# A minibinder against a bacterial mitomycin antibiotic biosynthesis protein

The starting design was a helical minibinder of 93 residues that lay against its target, a bacterial mitomycin antibiotic biosynthesis protein, mainly through its second and fourth helices. All structures and effects on binding described here came from computation, not experiment.

Target sequence: MGMGITPDQIESYKEDGFLVIDDLFDPSELQVLYDDFNSVVDNWANFYYKQGQLSNLFKDDPFEHRLFSIYQALEGNCYELLSAVSGKRKTAGMFHVMMLPQILEVVESVIGAEILVHPQFNARAKLPDGRSVVPWHQDLGYLDKDAEDTFMVNFWLPLVDATVENGCLEVIRGSHNYGIVPYKNGAEDLVPESIPDGEIVCCPIRVGSVLLIQHKTVHRSTPNFSDHIRWSLDIRYSDRRLPTGRDSVSGFIARSVENPELIAKSHHDWLNLFEL

Starting design: MSKELKKKLEKIRELAKLMKEGKADDDEFKPKAVMILAAVMKDPDITNDEKKEFLEAVREIIKEARSYLDPEDLQFLREFLDFLEDKIDKSKS

The predicted pose of the binder on its target:
């Protein structure tokens, strides 16, 4: 039995607008990302230590705790570190995960063999502050209108187990069927009466599992009430021949039957797209 | 606000404009805004009143940019601005 996506799973994804795939890849595939984030945290911990702001480096803390230990010791005065571990990190580790065969097989099953890694992606370190959330939104709301009909396969990947306690995502089942939900001041400010009434589904998932979301599915993050950082990735894939809604910002080609010479071979090929 | 602070503010405005037009690298706005804000806060020659005025101007920039910036980047920046404002208020008392 292969590790890919089944016809029933594809149907569920299309019908519901989301899908949890359990145990899609071996969690050991994430080690390169853990090493990258640990290096960033260590570099900033040492910076704060040398400045006299931090008296403990917390080197023995596990991946999911160290950043929070530093945050508490600095009473939140570490926004350089918080910024450095989040956002659009174009690293070898990100490239490795974005190019995992297990992920690309899922994408190919849905959109075919011409695969772009979309330029809109994020790494996230959700603090256990018990209140920070991303409100109800659709991922399409941040893109130009020419991408409205581009089918996008959006992955949410936990780097530590996502639980109800530490802020797993919630989705509205079937909400992708309602088109673009109106908003006022930005994609996160949906008109409340226009938000679909569907079932709210909480999506706890383990490391090595993924949550798939369509770009019109209404979803949100929830507060982290735990004692650790909920680390995660948000990555997207679309047909490389269709509009991204961000065509002036480069993604990279993960698969192509038509032009295999354009497939990125390393994160250096990815970075080279931005050196112009 | 001083001429130097207006230049720093204009850098943030210009980057927001480039993001709106799709002409900036996706990983530039938040990190650069954070570094500019941190530099302003550390400058001993900038008064607390000037710092507060600068923070309010940045709030207006990110409010106007809500439709084309990543909502988590916007939330991050709002929280950072709140933190900095509280830090200024504590130094006055």
């Amino acid at each position: 039995m292969g590790m890919g996506i089944t016809p029933d799973q594809i149907e569920s994804y299309k019908e519901d607008g989301f899908l949890v795939i359990d145990d899609l890849f071996d969690p050991s595939e994430l080690q390169v990302l853990y090493d990258d984030f640990n290096s960033v945290v260590d570099n900033w911990a040492n910076f704060y230590y040398k400045q006299g702001q931090l008296s403990n480096l917390f080197k023995d803390d596990p991946f999911e705790h160290r950043l929070f230990s530093i945050y508490q010791a600095l009473e939140g005065n570490c926004y350089e570190l918080l910024s450095a571990v989040s956002g659009k990190r174009k690293t070898a580790g990100m490239f490795h995960v974005m190019m995992l065969p297990q992920i690309l097989e899922v994408v190919e099953s849905v959109i075919g063999a011409e695969i772009l890694v979309h330029p809109q992606f994020n790494a996230r370190a959700k603090l256990p502050d018990g209140r920070s959330v991303v409100p109800w939104h659709q991922d399409l709301g941040y893109l130009d209108k020419d991408a409205e009909d581009t089918f996008m396969v959006n992955f949410w990947l936990p780097l530590v187990d996502a639980t109800v306690e530490n802020g797993c995502l919630e989705v509205i089942r079937g909400s992708h069927n309602y088109g673009i939900v109106p908003y006022k001041n930005g994609a996160e400010d949906l008109v409340p009466e226009s938000i679909p009434d569907g079932e709210i589904v909480c999506c706890p998932i383990r490391v090595g599992s993924v949550l798939l979301i369509q770009h019109k599915t209404v979803h949100r993050s929830t507060p982290n009430f735990s004692d650790h950082i909920r680390w995660s990735l948000d990555i997207r894939y679309s047909d490389r021949r269709l509009p991204t809604g961000r065509d002036s910002v480069s993604g990279f080609i993960a698969r192509s039957v038509e032009n295999p010479e354009l497939i990125a071979k390393s994160h250096h090929d990815w970075l080279n797209l931005f050196e112009l | 606000m001083s001429k130097e602070l207006k230049k720093k503010l204009e850098k943030i405005r210009e980057l927001a404009k480039l993001m709106k037009e799709g002409k900036a690298d996706d990983d530039e706005f938040k990190p650069k805004a954070v570094m500019i804000l941190a530099a302003v806060m550390k400058d001993p020659d900038i008064t607390n009143d000037e710092k507060k005025e600068f923070l309010e101007a940045v709030r207006e920039i990110i409010k106007e940019a809500r439709s084309y910036l990543d909502p988590e980047d916007l939330q991050f920046l709002r929280e950072f601005l709140d933190f900095l404002e509280d830090k200024i208020d504590k130094s006055k008392s």

The binder's Asp25, Asp26 and Asp27 faced a basic patch formed by target Lys88, Lys90 and Arg246. Its Phe76, Phe80 and Phe83 gathered around target Tyr79, while its Glu72 paired with target Arg124. Below, target residues are always labelled as such, and all others belong to the binder.

## Helix 2 and the preceding loop

The first change, Asp27Asn, improved predicted binding. The aspartate had formed a salt bridge with target Lys90, whereas asparagine hydrogen-bonded to the backbone of target Lys88 and added contacts with target Gly87 and Arg89. An amide can donate a hydrogen bond where a carboxylate cannot, which may have suited this loop. The variant became the running best.

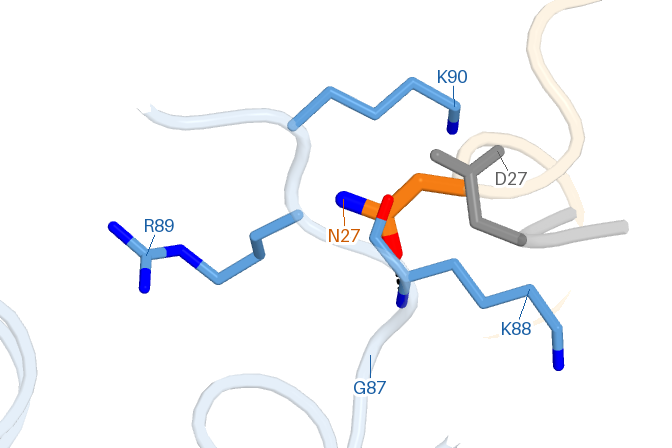
Asp27Asn beside target Gly87, Lys88, Arg89 and Lys90, with the old side chain gray, the new one orange and target residues blue. Only one of the repeated predictions is pictured each time, with dashes for its possible hydrogen bonds; the text counts only contacts that most of the models share.

Met35Ile with Asp73Gln also improved predicted binding. Isoleucine kept methionine's contact with target Trp44 but not with target Glu80, and Gln73 grazed a surface that aspartate had not steadily reached. Elsewhere, Leu18 and Lys23 settled against target Glu275, Lys23 through a hydrogen bond between backbones. Neither change could be credited alone, and both were carried forward.

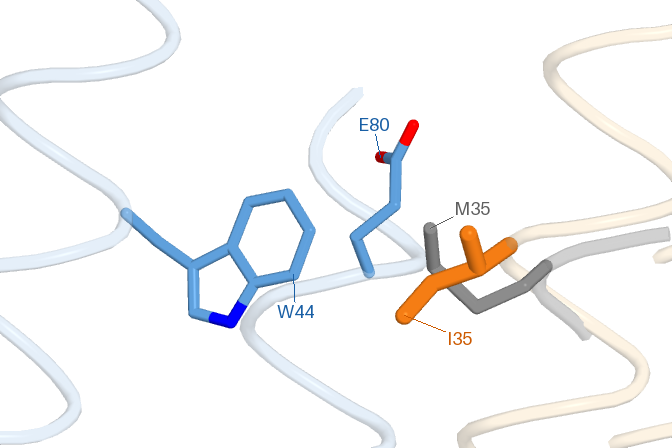
Met35Ile with target Trp44 and Glu80.

Combining Glu21Lys, Lys23Arg, Asp25Tyr and Phe80Tyr reduced predicted binding. Arg23 lost the backbone bond to target Glu275, and Tyr25 exchanged a salt bridge with target Lys90 for contact with target Phe274. Positions 21 and 80 kept their contacts, so the loop changes were the likelier cause.

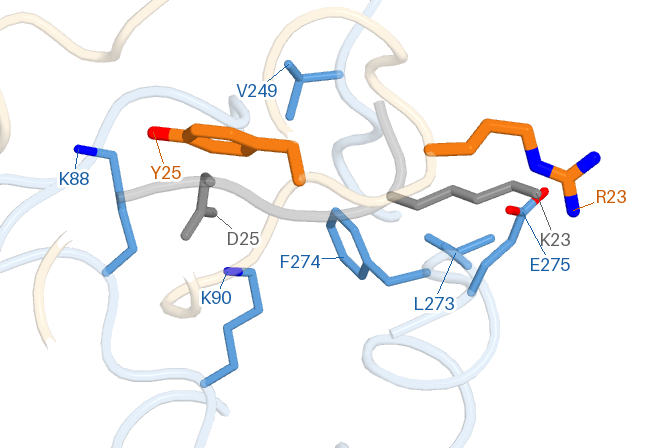
Lys23Arg and Asp25Tyr among target Lys88, Lys90, Phe274 and Glu275.

With Leu18Lys, Lys20His, Asp25Trp and Lys32Leu, predicted binding was greatly reduced. The variant could not be placed reliably on the target. Removing the Asp25 salt bridge and the Leu18 contact with target Glu275 may have contributed.

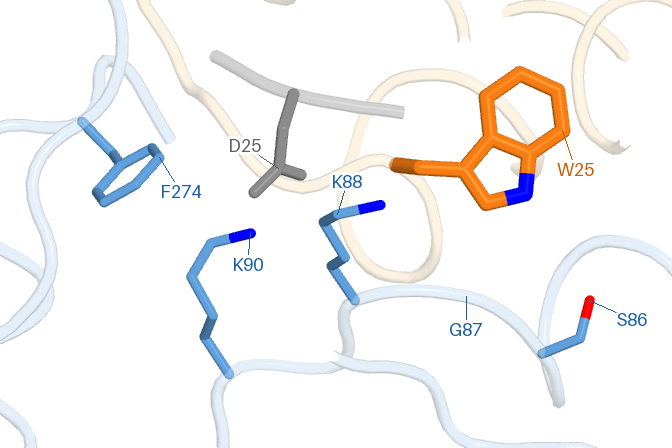
Asp25Trp, laid onto the earlier design's pose, near target Lys88, Lys90 and Phe274.

## The start of helix 4

Glu72Asp left predicted binding essentially unchanged. The shorter acid still formed a salt bridge with target Arg124, suggesting that this pairing tolerated either length. The running best kept Glu72.

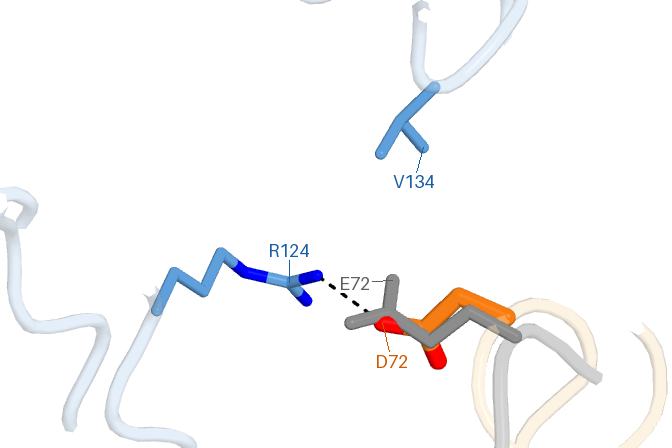
Glu72Asp with target Arg124 and Val134.

Next door, Pro71Asp reduced predicted binding. Aspartate retained proline's contact with target Tyr142 and added a salt bridge to target Arg124, but the binder shifted, and Leu18 and Lys23 let go of target Glu275. The local gain apparently did not repay those distant losses.

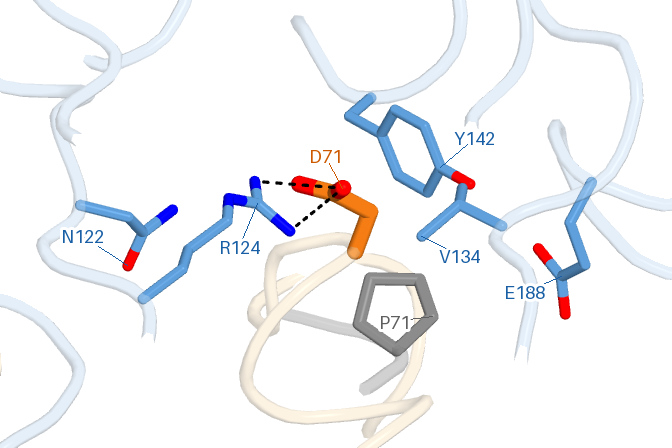
Pro71Asp near target Arg124, Tyr142 and Glu188.

Lys23Gln, Lys32Thr, Asp70Glu and Phe83Met together sharply reduced predicted binding, leaving no dependable model of the complex. Asp70 had formed salt bridges with target Lys88 and Arg246 and hydrogen bonds with target Gln120 and Asn122. Such a network might not accommodate an extra methylene group, although the other changes could equally have been responsible.

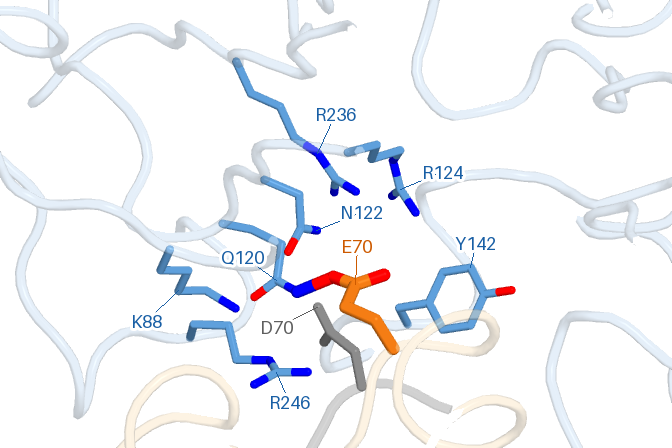
Asp70Glu among target Lys88, Gln120, Asn122 and Arg246.

## The target's Tyr79 helix and C-terminal tail

Pairing Lys32Tyr with Ala38Met greatly reduced predicted binding. Met38 rested against target Glu80, which alanine had scarcely reached, while Tyr32 lost lysine's glancing contact with target Leu276. Asp26 also lost its hydrogen bond to the backbone of target Lys88, and Phe83 its contact with target Asn77. These modest differences did not readily explain so large an effect.

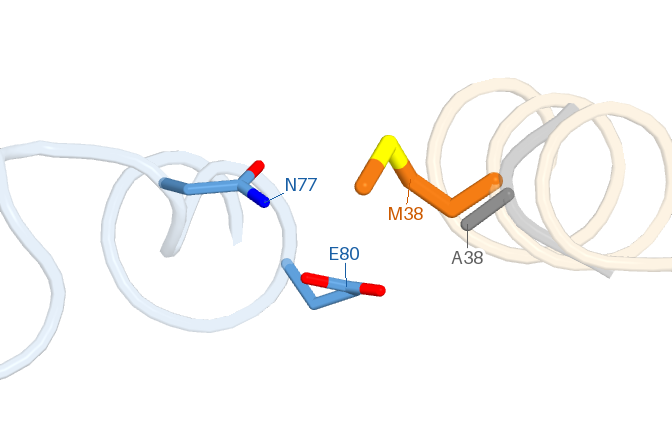
Ala38Met with target Asn77 and Glu80.

After Leu18Glu and Asn27Asp, predicted binding was again much reduced. Restoring Asp27 traded the bond to the backbone of target Lys88 for the original salt bridge. Glu18 lost leucine's contact with target Glu275, perhaps through repulsion between the acids, and Lys23 left the same residue as the binder moved.

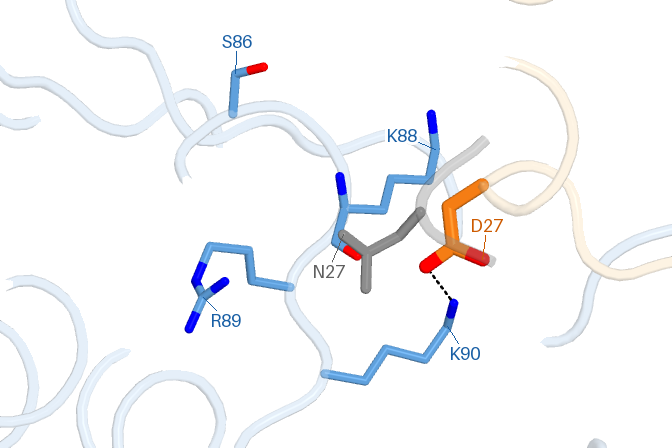
Asn27Asp beside target Lys88, Arg89 and Lys90.

Tyr68Asn with Phe80Leu strongly reduced predicted binding. Asn68 gave up only a faint contact with target Ser248, and Leu80 still met target Tyr79. An aromatic ring may pack better there than leucine, but the contacts left the cause unclear.

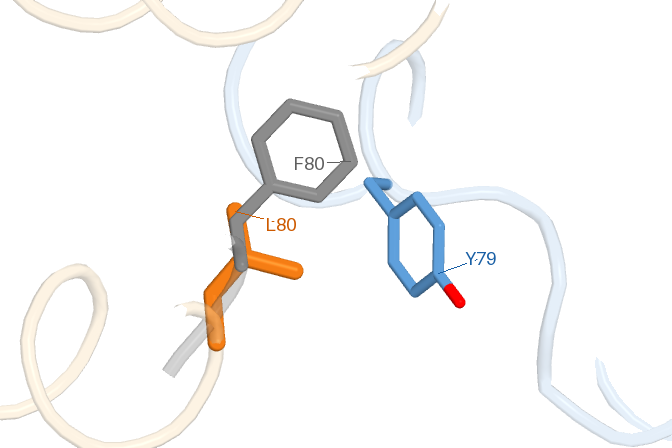
Phe80Leu with target Tyr79.

The variant carrying Glu28Ile and Ile35Arg showed greatly reduced predicted binding. Glu28 had paired with target Lys90 and touched target Leu276, while Ile35 had lain against target Trp44. Neither replacement found a steady partner, and the binder shifted. Putting a hydrocarbon beside a charge and a charge beside a nonpolar contact plausibly mismatched both sites.

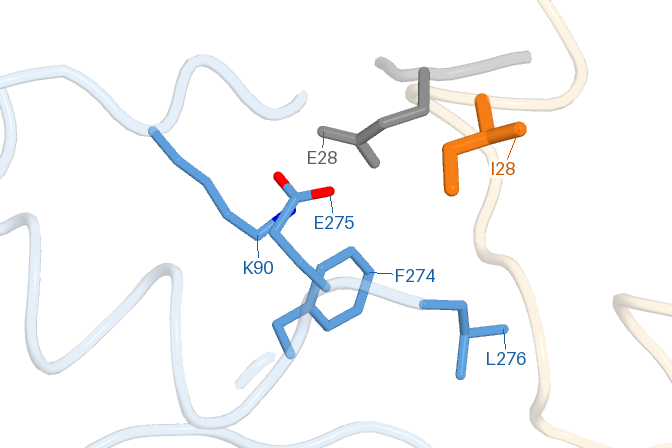
Glu28Ile near target Lys90, Phe274, Glu275 and Leu276.

## Around the target's basic patch

Leu18Asn, Lys30Asn, Asp70Trp and Phe76Val reduced predicted binding severely, and no reliable placement emerged. Lys30 had hydrogen-bonded to target Ser83 and Ser86, and Phe76 had covered target Tyr79, Leu82 and Ser83. With Leu18 and the Asp70 network also removed, no single loss could be blamed.

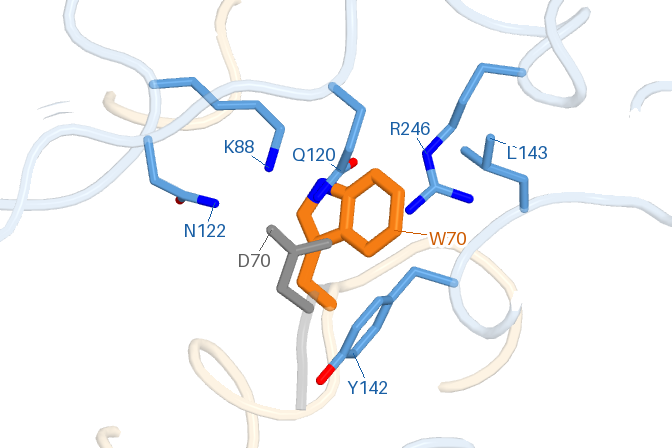
Asp70Trp, laid onto the earlier design's pose, among target Lys88, Gln120, Asn122 and Arg246.

Asp25Gly alone greatly reduced predicted binding. Glycine lost the contact with target Lys88 and the salt bridge to target Lys90, merely brushing target Phe274. The binder moved, releasing target Glu275 from Leu18 and Lys23. The aspartate therefore seemed to anchor this loop, consistent with the earlier variants that replaced it.

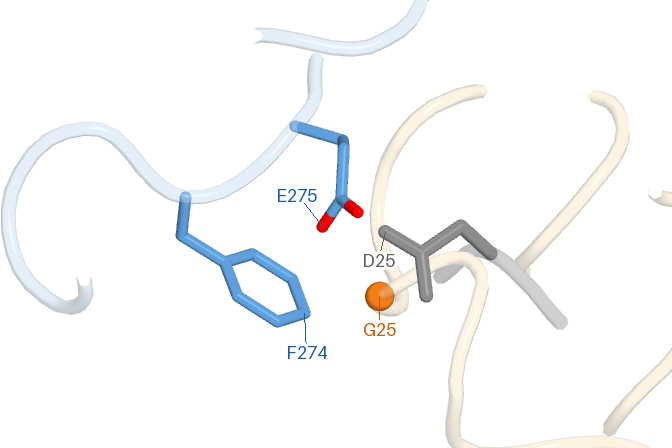
Asp25Gly, with the old binder laid onto the new pose, near target Phe274 and Glu275.

## The faces of helices 2 and 4

Pro31His, Ala38Met, Lys42Arg and Glu72Tyr together improved predicted binding. His31 hydrogen-bonded to target Ser83 and lay against target Ala84, both of which proline had only skimmed. Met38 reached target Tyr79 and Glu80, while Arg42 kept the salt bridge to target Glu80 and added a hydrogen bond to the backbone of target Asn77. Tyr72 replaced a salt bridge with packing against target Ser86, Asn122 and Arg124, also removing a negative charge from near target Glu188.

All four changes entered the running best, their separate contributions unknown. The presence of Met38 here suggested that Lys32Tyr had caused the earlier reduction, or that methionine needed these new neighbors.

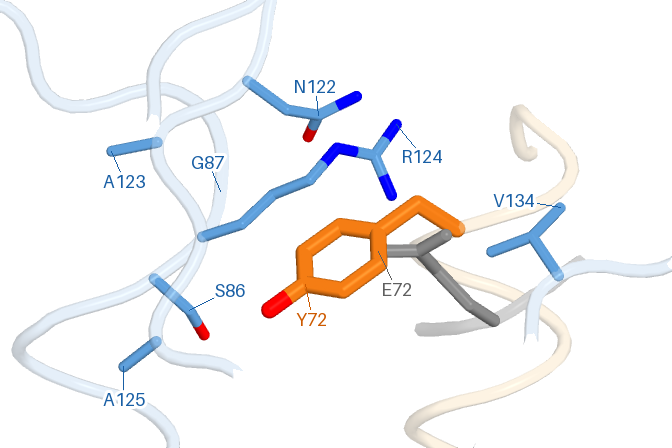
Glu72Tyr among target Ser86, Asn122 and Arg124.

On that background, Phe76Tyr and Phe83Tyr greatly reduced predicted binding. Tyr83 gained a hydrogen bond to target Tyr79 but no longer touched target Gly76 or Asn77, and Tyr76 lost its hold on target Tyr79, Leu82 and Ser83. A hydroxyl may have been too bulky or polar for the site at position 76. Neither change was kept.

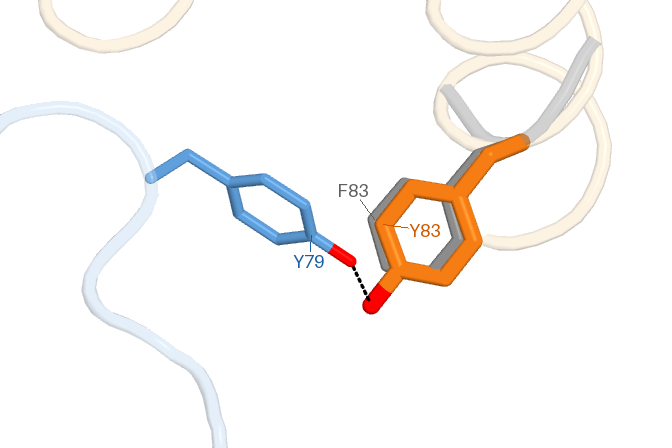
Phe83Tyr, with the old binder laid onto the new pose, beside target Tyr79.

## The whole interface

The best design carried Asp27Asn, Pro31His, Met35Ile, Ala38Met, Lys42Arg, Glu72Tyr and Asp73Gln. Its predicted binding was greatly improved over the start, and its interface was modelled with confidence.

Final design: MSKELKKKLEKIRELAKLMKEGKADDNEFKHKAVIILMAVMRDPDITNDEKKEFLEAVREIIKEARSYLDPYQLQFLREFLDFLEDKIDKSKS

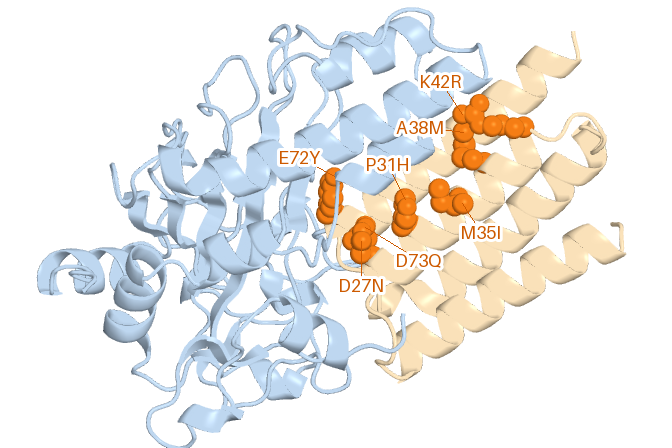
The final complex, with the target pale blue, the binder pale orange and side chains that differ from the start as orange spheres.

At the target's basic patch, the predictions favored acids at binder positions 25, 26, 28 and 70, but a neutral amide at 27 that could bond to the backbone. Of these, only Asp25 and Asn27 were supported by single changes. Around the target's Tyr79 helix and Trp44, they favored phenylalanines at 76, 80 and 83 and nonpolar side chains at 35 and 38, flanked by hydrogen-bond donors at 30 and 31 and a positive charge at 42. Near target Tyr142 and Arg124, the preferred design had proline at 71 and tyrosine at 72.

The predictions argued against removing Asp25 or placing aspartate at 71 and, less certainly because changes came in groups, against replacing Leu18, Lys32, Asp70 or Phe76, or putting a charge at 35. They also tended to disfavor variants that pulled the Lys23 backbone away from target Glu275, even when a new salt bridge formed elsewhere.